Designing a minibinder against a DjlA N-terminal domain

The target was a co-chaperone DjlA N-terminal domain-containing protein from Alphaproteobacteria, possibly just one domain of it.

Target sequence: MLGTLKSFLLGATTESEAPGPDDLQIAVVALLIRAATSDANFGDEERAAIRRISADSFGLPPEEVTELIAAAEGEEAETLDLHRWTQAIKASYSEEDRVGLIEKMWEVVYADGVLDDYEANLLRRVAGLIYVPDRTCGQARQRVMARLGIAPKQ

The starting design, a helical minibinder of 93 residues: SERMRRRIEAYIEFFRILDRLFTGGAFRRWLRVRKKGSRAALLYRLKRLFRRFKRWMKEEGYTLDELVELVREHGTKEEAETVRRLYRKLARL

The predicted pose of the binder on its target:
């Protein structure tokens, strides 16, 4: 027991010197919340999208998704530091996963069918910070709009 | 909230004892990084760490009595009693 306990505790807490799986989960959901709440209005459609994305992305049961969202809401409310969240994402996500995240962020901001310029600028900034090219970010936006039947922005 | 703070403190006390006896500061370093976030985020991380610990014990076939005896062997009777009490409390959450 002693040797296996030491190994477990060291393995479970060694991730603490770099972003770990929990840090990734919170960073992803905090970004989704930040995108959804540009005017502090977190609507039912955005919350439903964030719950679905969280469950699908991380394989979490409903009660754990609720806990994760509460943690991410607290993190999002207390910090303006996109760098901390984008570092966790760059540490864990492949290029393909990062593009997928940008697409999910577009899904959240389009959940009620309305996008403002603040949300669009936030998504482009996040894409830049996680090394998703502007063209790729725009292509992800177009795929989401087409899938949801939303008219192109004037 | 006061309830959230007390839950956080219980998780921290549990892992602090195990860290002091067996890992020499690994949890302390883990905690220092995680304290920089919100209390809700810290509680989430502590709950997930404890769930991983419970799963590990079950997968290895270890009982709480075996854990408590190991703590008694390497620490104090008081620490062993504290670990038993906190494990039971946290396992209900």
């Amino acid at each position: 027991m002693l040797g296996t306990l030491k190994s477990f505790l060291l393995g479970a807490t060694t991730e603490s010197e770099a972003p770990g799986p929990d840090d990734l989960q919170i960073a992803v959901v905090a970004l989704l919340i930040r995108a959804a709440t540009s005017d502090a209005n977190f609507g039912d459609e955005e919350r439903a999208a964030i719950r679905r994305i969280s469950a699908d992305s991380f394989g979490l049961p409903p009660e754990e998704v609720t806990e994760l969202i509460a943690a991410a809401e607290g993190e999002e409310a207390e910090t303006l530091d996109l760098h901390r969240w984008t570092q966790a994402i760059k540490a864990s996500y492949s290029e393909e996963d990062r593009v997928g995240l940008i697409e999910k962020m577009w899904e959240v901001v389009y959940a009620d069918g309305v996008l403002d310029d603040y949300e669009a600028n936030l998504l482009r900034r996040v894409a830049g910070l996680i090394y998703v090219p502007d063209r790729t970010c725009g292509q992800a936006r177009q795929r989401v709009m087409a899938r949801l039947g939303i008219a192109p922005k004037q | 909230s006061e309830r959230m703070r007390r839950r956080i403190e219980a998780y921290i006390e549990f892992f602090r004892i195990l860290d002091r006896l067996f890992t020499g500061g690994a949890f302390r370093r883990w905690l220092r990084v995680r304290k920089k976030g919100s209390r809700a985020a810290l509680l989430y991380r502590l709950k997930r760490l404890f769930r991983r610990f419970k799963r590990w014990m079950k997968e290895e076939g270890y009982t709480l009595d075996e854990l408590v005896e190991l703590v008694r062997e390497h620490g104090t009777k008081e620490e062993a009693e504290t670990v038993r009490r906190l494990y039971r409390k946290l396992a209900r959450l």

The site had a largely nonpolar stretch, target M1 to T13, and an acidic region including D22, D23, E64, E67 and E75. Binder helices 1, 2 and 4 met the first, while helix 3 spanned both. All structures and outcomes here were model predictions, not experimental results. Each variant was built on the best design so far, called the current lead, and compared with it.

1. Following T to G at position 23, the target was predicted to be bound about as well as by the current lead. In helix 1, binder T23 had packed against target L9 and L10, which glycine only grazed. New contacts, binder A26 with target L10 and binder R52 with target D22, may have compensated. The edit was not kept.

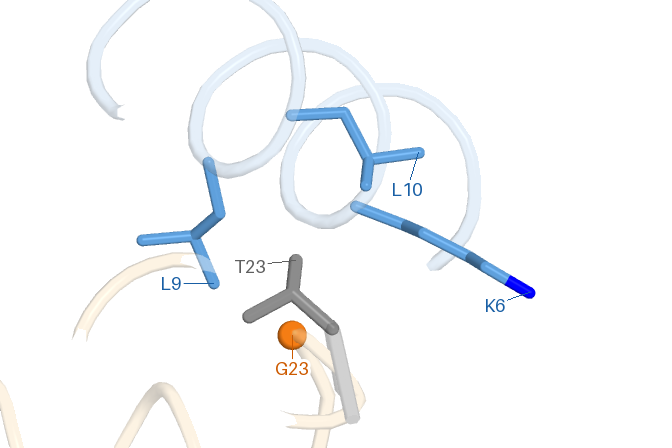
T to G at position 23 beside target K6, L9 and L10, with the old side chain gray, the new one orange and target residues blue. These views use one predicted model apiece and draw its polar contacts as dashes; the text counts only contacts that most of the models share.

2. V to A at position 33, R to E at 34 and L to I at 67 left a much weaker predicted binder. In helix 2, binder E34 brought a negative charge close to target D23, a plausible source of repulsion. In helix 4, I67 lost most of leucine's packing against target M1, while position 33 stayed marginal. The three effects could not be separated.

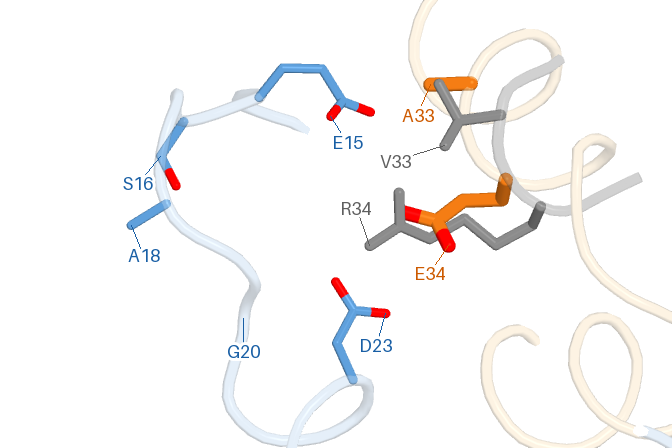
R to E at position 34 and V to A at 33, near target E15, S16 and D23.

3. Should E to Q at position 66 be adopted, the model indicated, the target would be held about equally tightly. Both side chains in binder helix 4 merely brushed target M1, so the charge apparently mattered little. The lead stood.

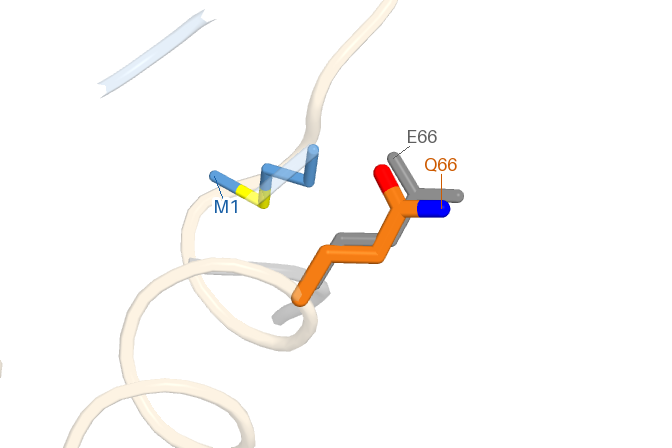
E to Q at position 66, near target M1.

4. In this model, W to Y at position 30, V to K at 33 and Y to F at 62 appeared to leave the binder worse at binding the target. Binder Y30 still rested on target T13, and K33 gained a hydrogen bond to the backbone of target S16. Loop residue F62 packed against target M1 and L5 but lacked the hydroxyl that had bonded to T4. That loss, or the smaller ring at 30, may have contributed.

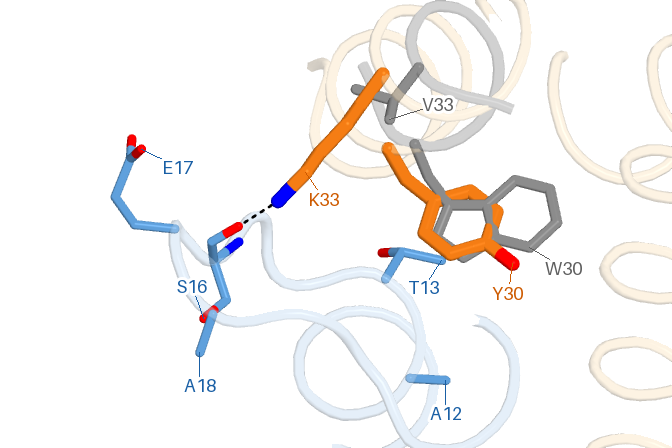
W to Y at position 30 and V to K at 33, near target T13 and S16.

5. In the computation, A to E at position 26, A to R at 41 and R to W at 51 appeared to compromise binding severely. Binder R41 gained salt bridges to target D23 and E75, yet W51, also in helix 3, gave up the bridge to target E67. Binder E26 set a charge against nonpolar target L10. Either of those last changes could have outweighed the new bridges.

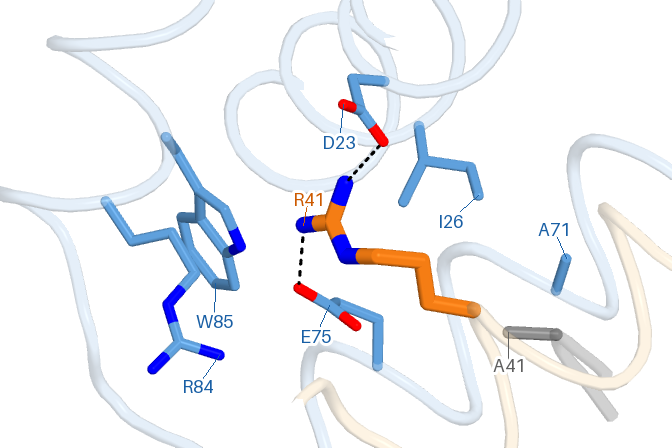
A to R at position 41, near target D23, I26 and E75.

6. With G to L at position 37, R to K at 48 and L to F at 67 in place, the binder was predicted to underperform the current lead. In helix 3, R48 had bridged target D22 and E64; lysine kept D22 and bonded to Q25 but lost E64. Binder F67 moved from target M1 to L5. Binder L37 added little contact and may have restricted a loop that glycine left flexible. No single cause was established.

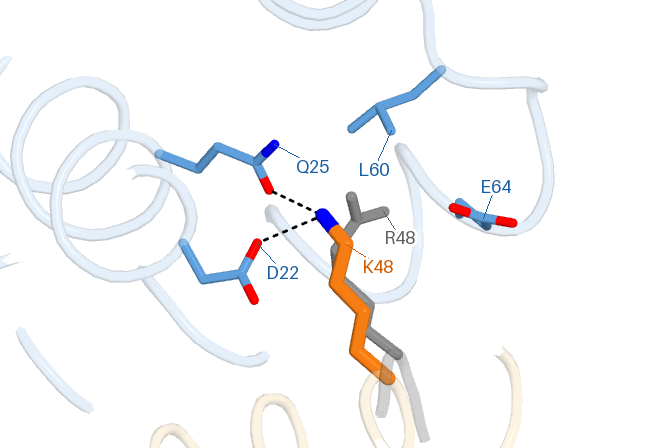
R to K at position 48, near target D22, Q25 and E64.

7. Following R to A at position 29, R to N at 34 and R to M at 51, predicted binding was far worse than the current lead's. Binder R29 had made no lasting contact and R34 only faint ones, but methionine at 51 lost both the packing against target E64 and the salt bridge to E67. Position 51 was thus the likeliest cause, though removing three positive charges could also have reduced attraction to the acidic region.

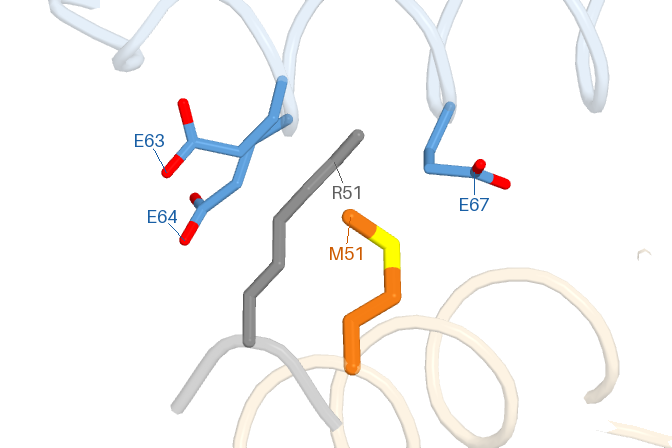
R to M at position 51, near target E63, E64 and E67.

8. L to T at position 18, R to L at 29 and S to T at 38 left a far weaker binder in the prediction. The model could not place it reliably, so its contacts were unknown. Binder S38 had fitted against target G74 and E78, its backbone bonding to E75, and a branched side chain might have crowded that loop. Threonine at 18 might also have destabilized helix 1.

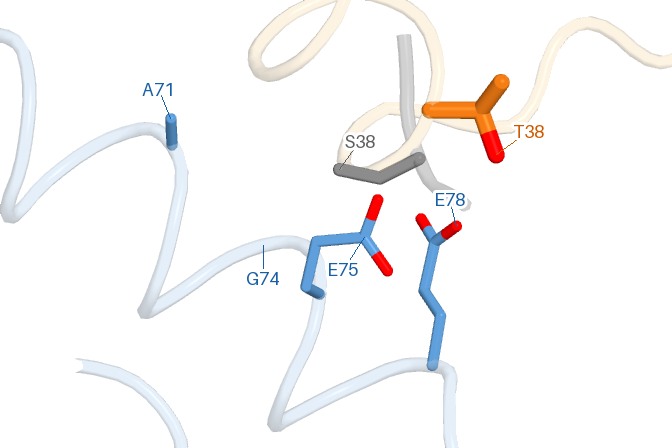
S to T at position 38, with target A71, G74, E75 and E78.

9. Should R to Q at position 48 be adopted, the target was expected to be held more tightly. Binder Q48 replaced the salt bridges to target D22 and E64 with packing against D22 and a hydrogen bond to E64. Binder R52 now paired with D22, and V33 met target S16. A neutral amide may have eased crowding among the helix 3 arginines while still reaching E64, which lysine had not done. This variant became the current lead.

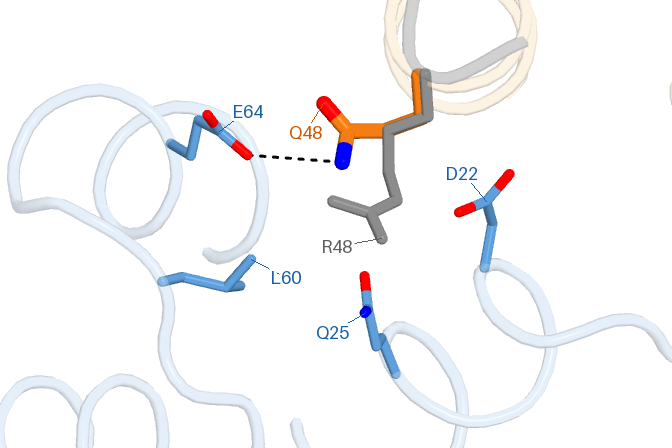
R to Q at position 48, near target D22, Q25 and E64.

10. In this model, F to L at position 22, A to I at 40 and E to D at 60 appeared to leave the binder much worse at binding the target. No dependable complex emerged. Binder F22 had covered target L2 and L5, while A40 had lain close to target A70 and A71. A smaller side chain at 22 or a bulkier one at 40 could have spoiled the fit; position 60 had made no persistent contact.

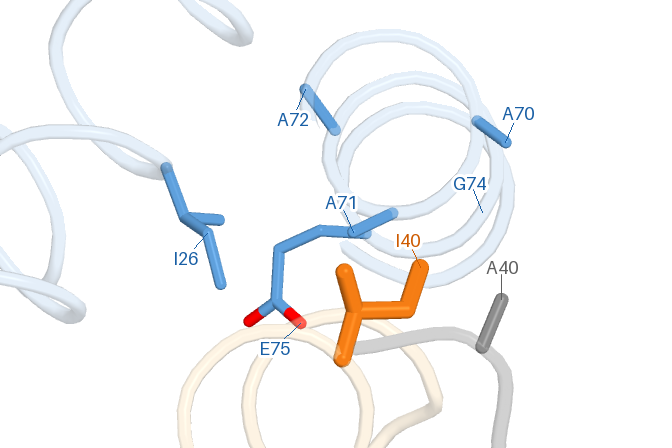
A to I at position 40, laid onto the earlier design's pose, near target A70, A71 and G74.

11. According to the calculation, R to E at position 3, T to I at 23 and K to A at 47 appeared to boost binding. Binder I23 kept threonine's contacts with target L9 and L10, and a fully nonpolar side chain plausibly suited those leucines better. Binder A47 surrendered a salt bridge to target E67, but R7 formed one, and R51 added a bridge to target E64. Position 3 stayed off the interface. No edit could be credited alone, and all three entered the current lead.

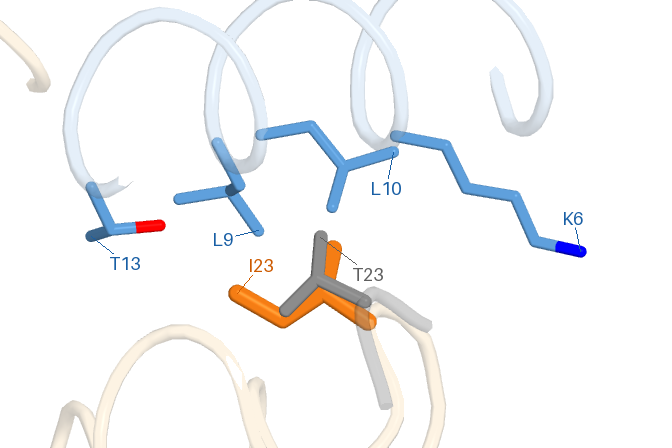
T to I at position 23, near target L9, L10 and T13.

12. With A to L at position 26 in place, the binder roughly matched the current lead in predicted binding. Leucine in helix 2 packed against target L10, which alanine had scarcely reached, but binder L18 lost target L9. The exchange seemed even, and alanine stayed.

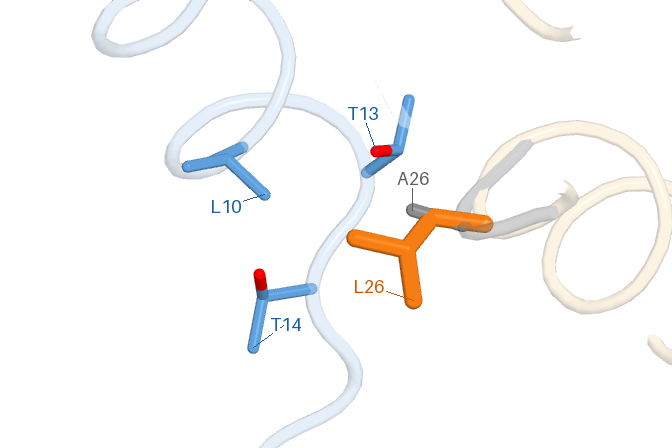
A to L at position 26, near target L10, T13 and T14.

13. Following L to R at position 49, the target was bound, in the model, about as well as by the current lead. Binder L49 in helix 3 had rested on target T13; arginine instead lay against A12 and bonded to its backbone. This may have offset the lost contacts of binder R7 with target E67 and binder F27 with target T13. Leucine was retained.

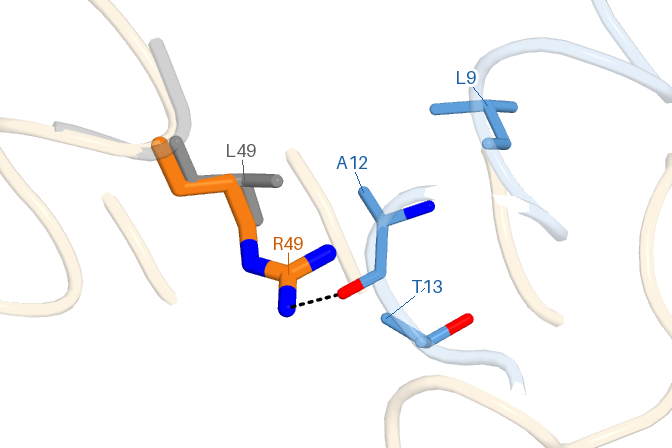
L to R at position 49, near target L9, A12 and T13.

14. F to Q at position 22 left a weaker predicted binder. Glutamine in helix 1 abandoned target L2 and L5 for K6 and L9, while binder L18 and I23 both lost target L9. This single edit suggested that the leucine patch favored a large nonpolar ring, consistent with the earlier variant carrying leucine here.

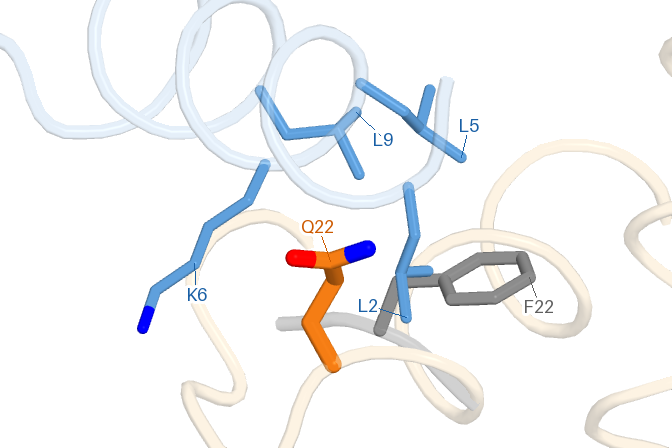
F to Q at position 22, near target L2, L5, K6 and L9.

15. Should F to Y at position 53 be adopted, the computed hold on the target would be about equally tight. Either ring in binder helix 3 packed against target L5, F8 and L9, so the hydroxyl seemed tolerated without adding anything. Phenylalanine stayed.

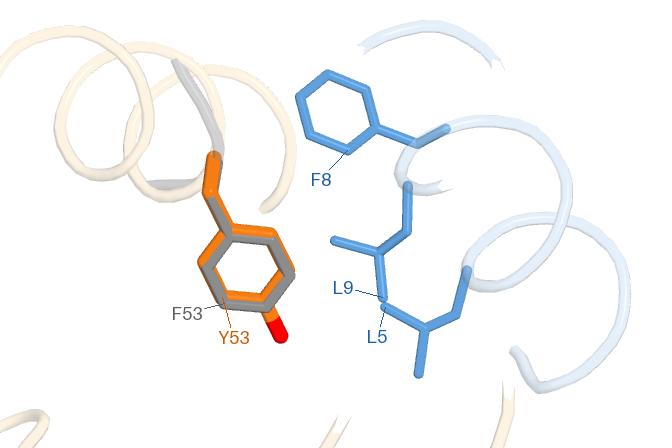
F to Y at position 53, near target L5, F8 and L9.

16. In this model, S to H at position 38, Y to S at 44 and Y to V at 62 appeared to leave the binder far worse at binding the target. Binder Y44 in helix 3 had packed against target D22, I26, E67, L68 and A71 and bonded to Q25; serine reached only P21. Binder H38 still bonded to target E75 but lost G74, and V62 lost target T4. The binder shifted, and its R34 and R45 parted from target D23. Removing Y44 was a likely cause, but was not tested alone.

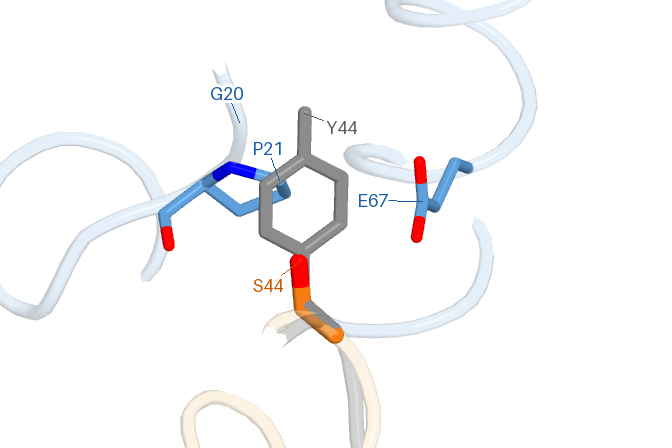
Y to S at position 44, with the old binder laid onto the new pose, near target G20, P21 and E67.

17. In the computation, R to A at position 45, L to Y at 70 and L to D at 93 appeared to compromise binding heavily. The variant's placement was too uncertain to read contacts from. Alanine could not have kept binder R45's salt bridge to target D23, and tyrosine might have been too large where binder L70 met target M1 and L2. Position 93 had lain outside the interface.

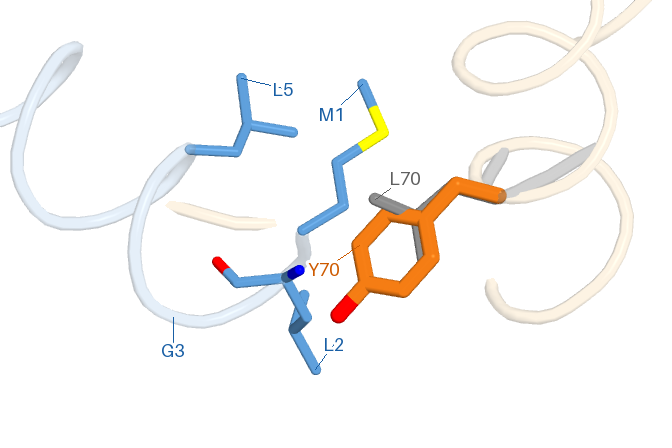
L to Y at position 70, laid onto the earlier design's pose, near target M1, L2 and L5.

The best design was variant 11, carrying R to E at position 3, T to I at 23, K to A at 47 and R to Q at 48. Its interface was modelled with confidence, and its predicted binding was far better than the starting design's.

Final sequence: SEEMRRRIEAYIEFFRILDRLFIGGAFRRWLRVRKKGSRAALLYRLAQLFRRFKRWMKEEGYTLDELVELVREHGTKEEAETVRRLYRKLARL

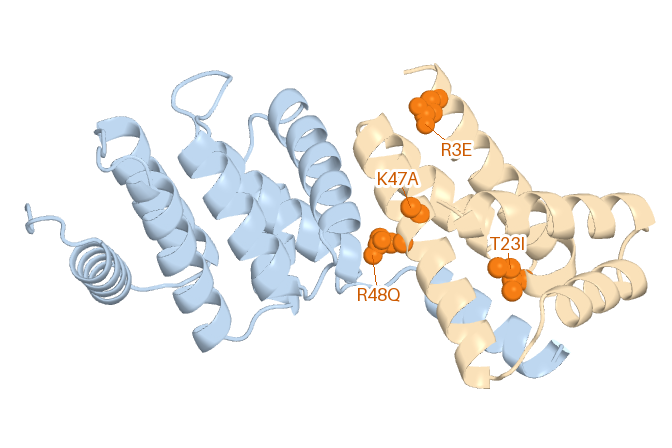
The final complex, with the target pale blue, the binder pale orange and side chains that differ from the start as orange spheres.

Along the target's nonpolar stretch, the predictions favored hydrophobic cover: binder F22 on target L2 and L5, I23 on L9 and L10, an aromatic ring at 53 on L5, F8 and L9, and W56 on T4, L5 and F8. Binder Y62, L67 and L70 surrounded target M1. At the acidic region, they favored binder Y44 against target I26, L68 and A71, a compact S38 by target G74, and arginines at 34 and 45 for target D23 and at 51 for E64 and E67. More positive charge was not always better: glutamine was preferred at 48, and the lysine at 47 was dispensable.

Binder positions 26, 49 and 66 accepted the single edits tried. The predictions argued against glutamine at 22 and, less firmly because the edits came in groups, against an acid near target D23, extra bulk at 38, 40 or 70, and removing Y44, R45, R51 or the hydroxyl of Y62.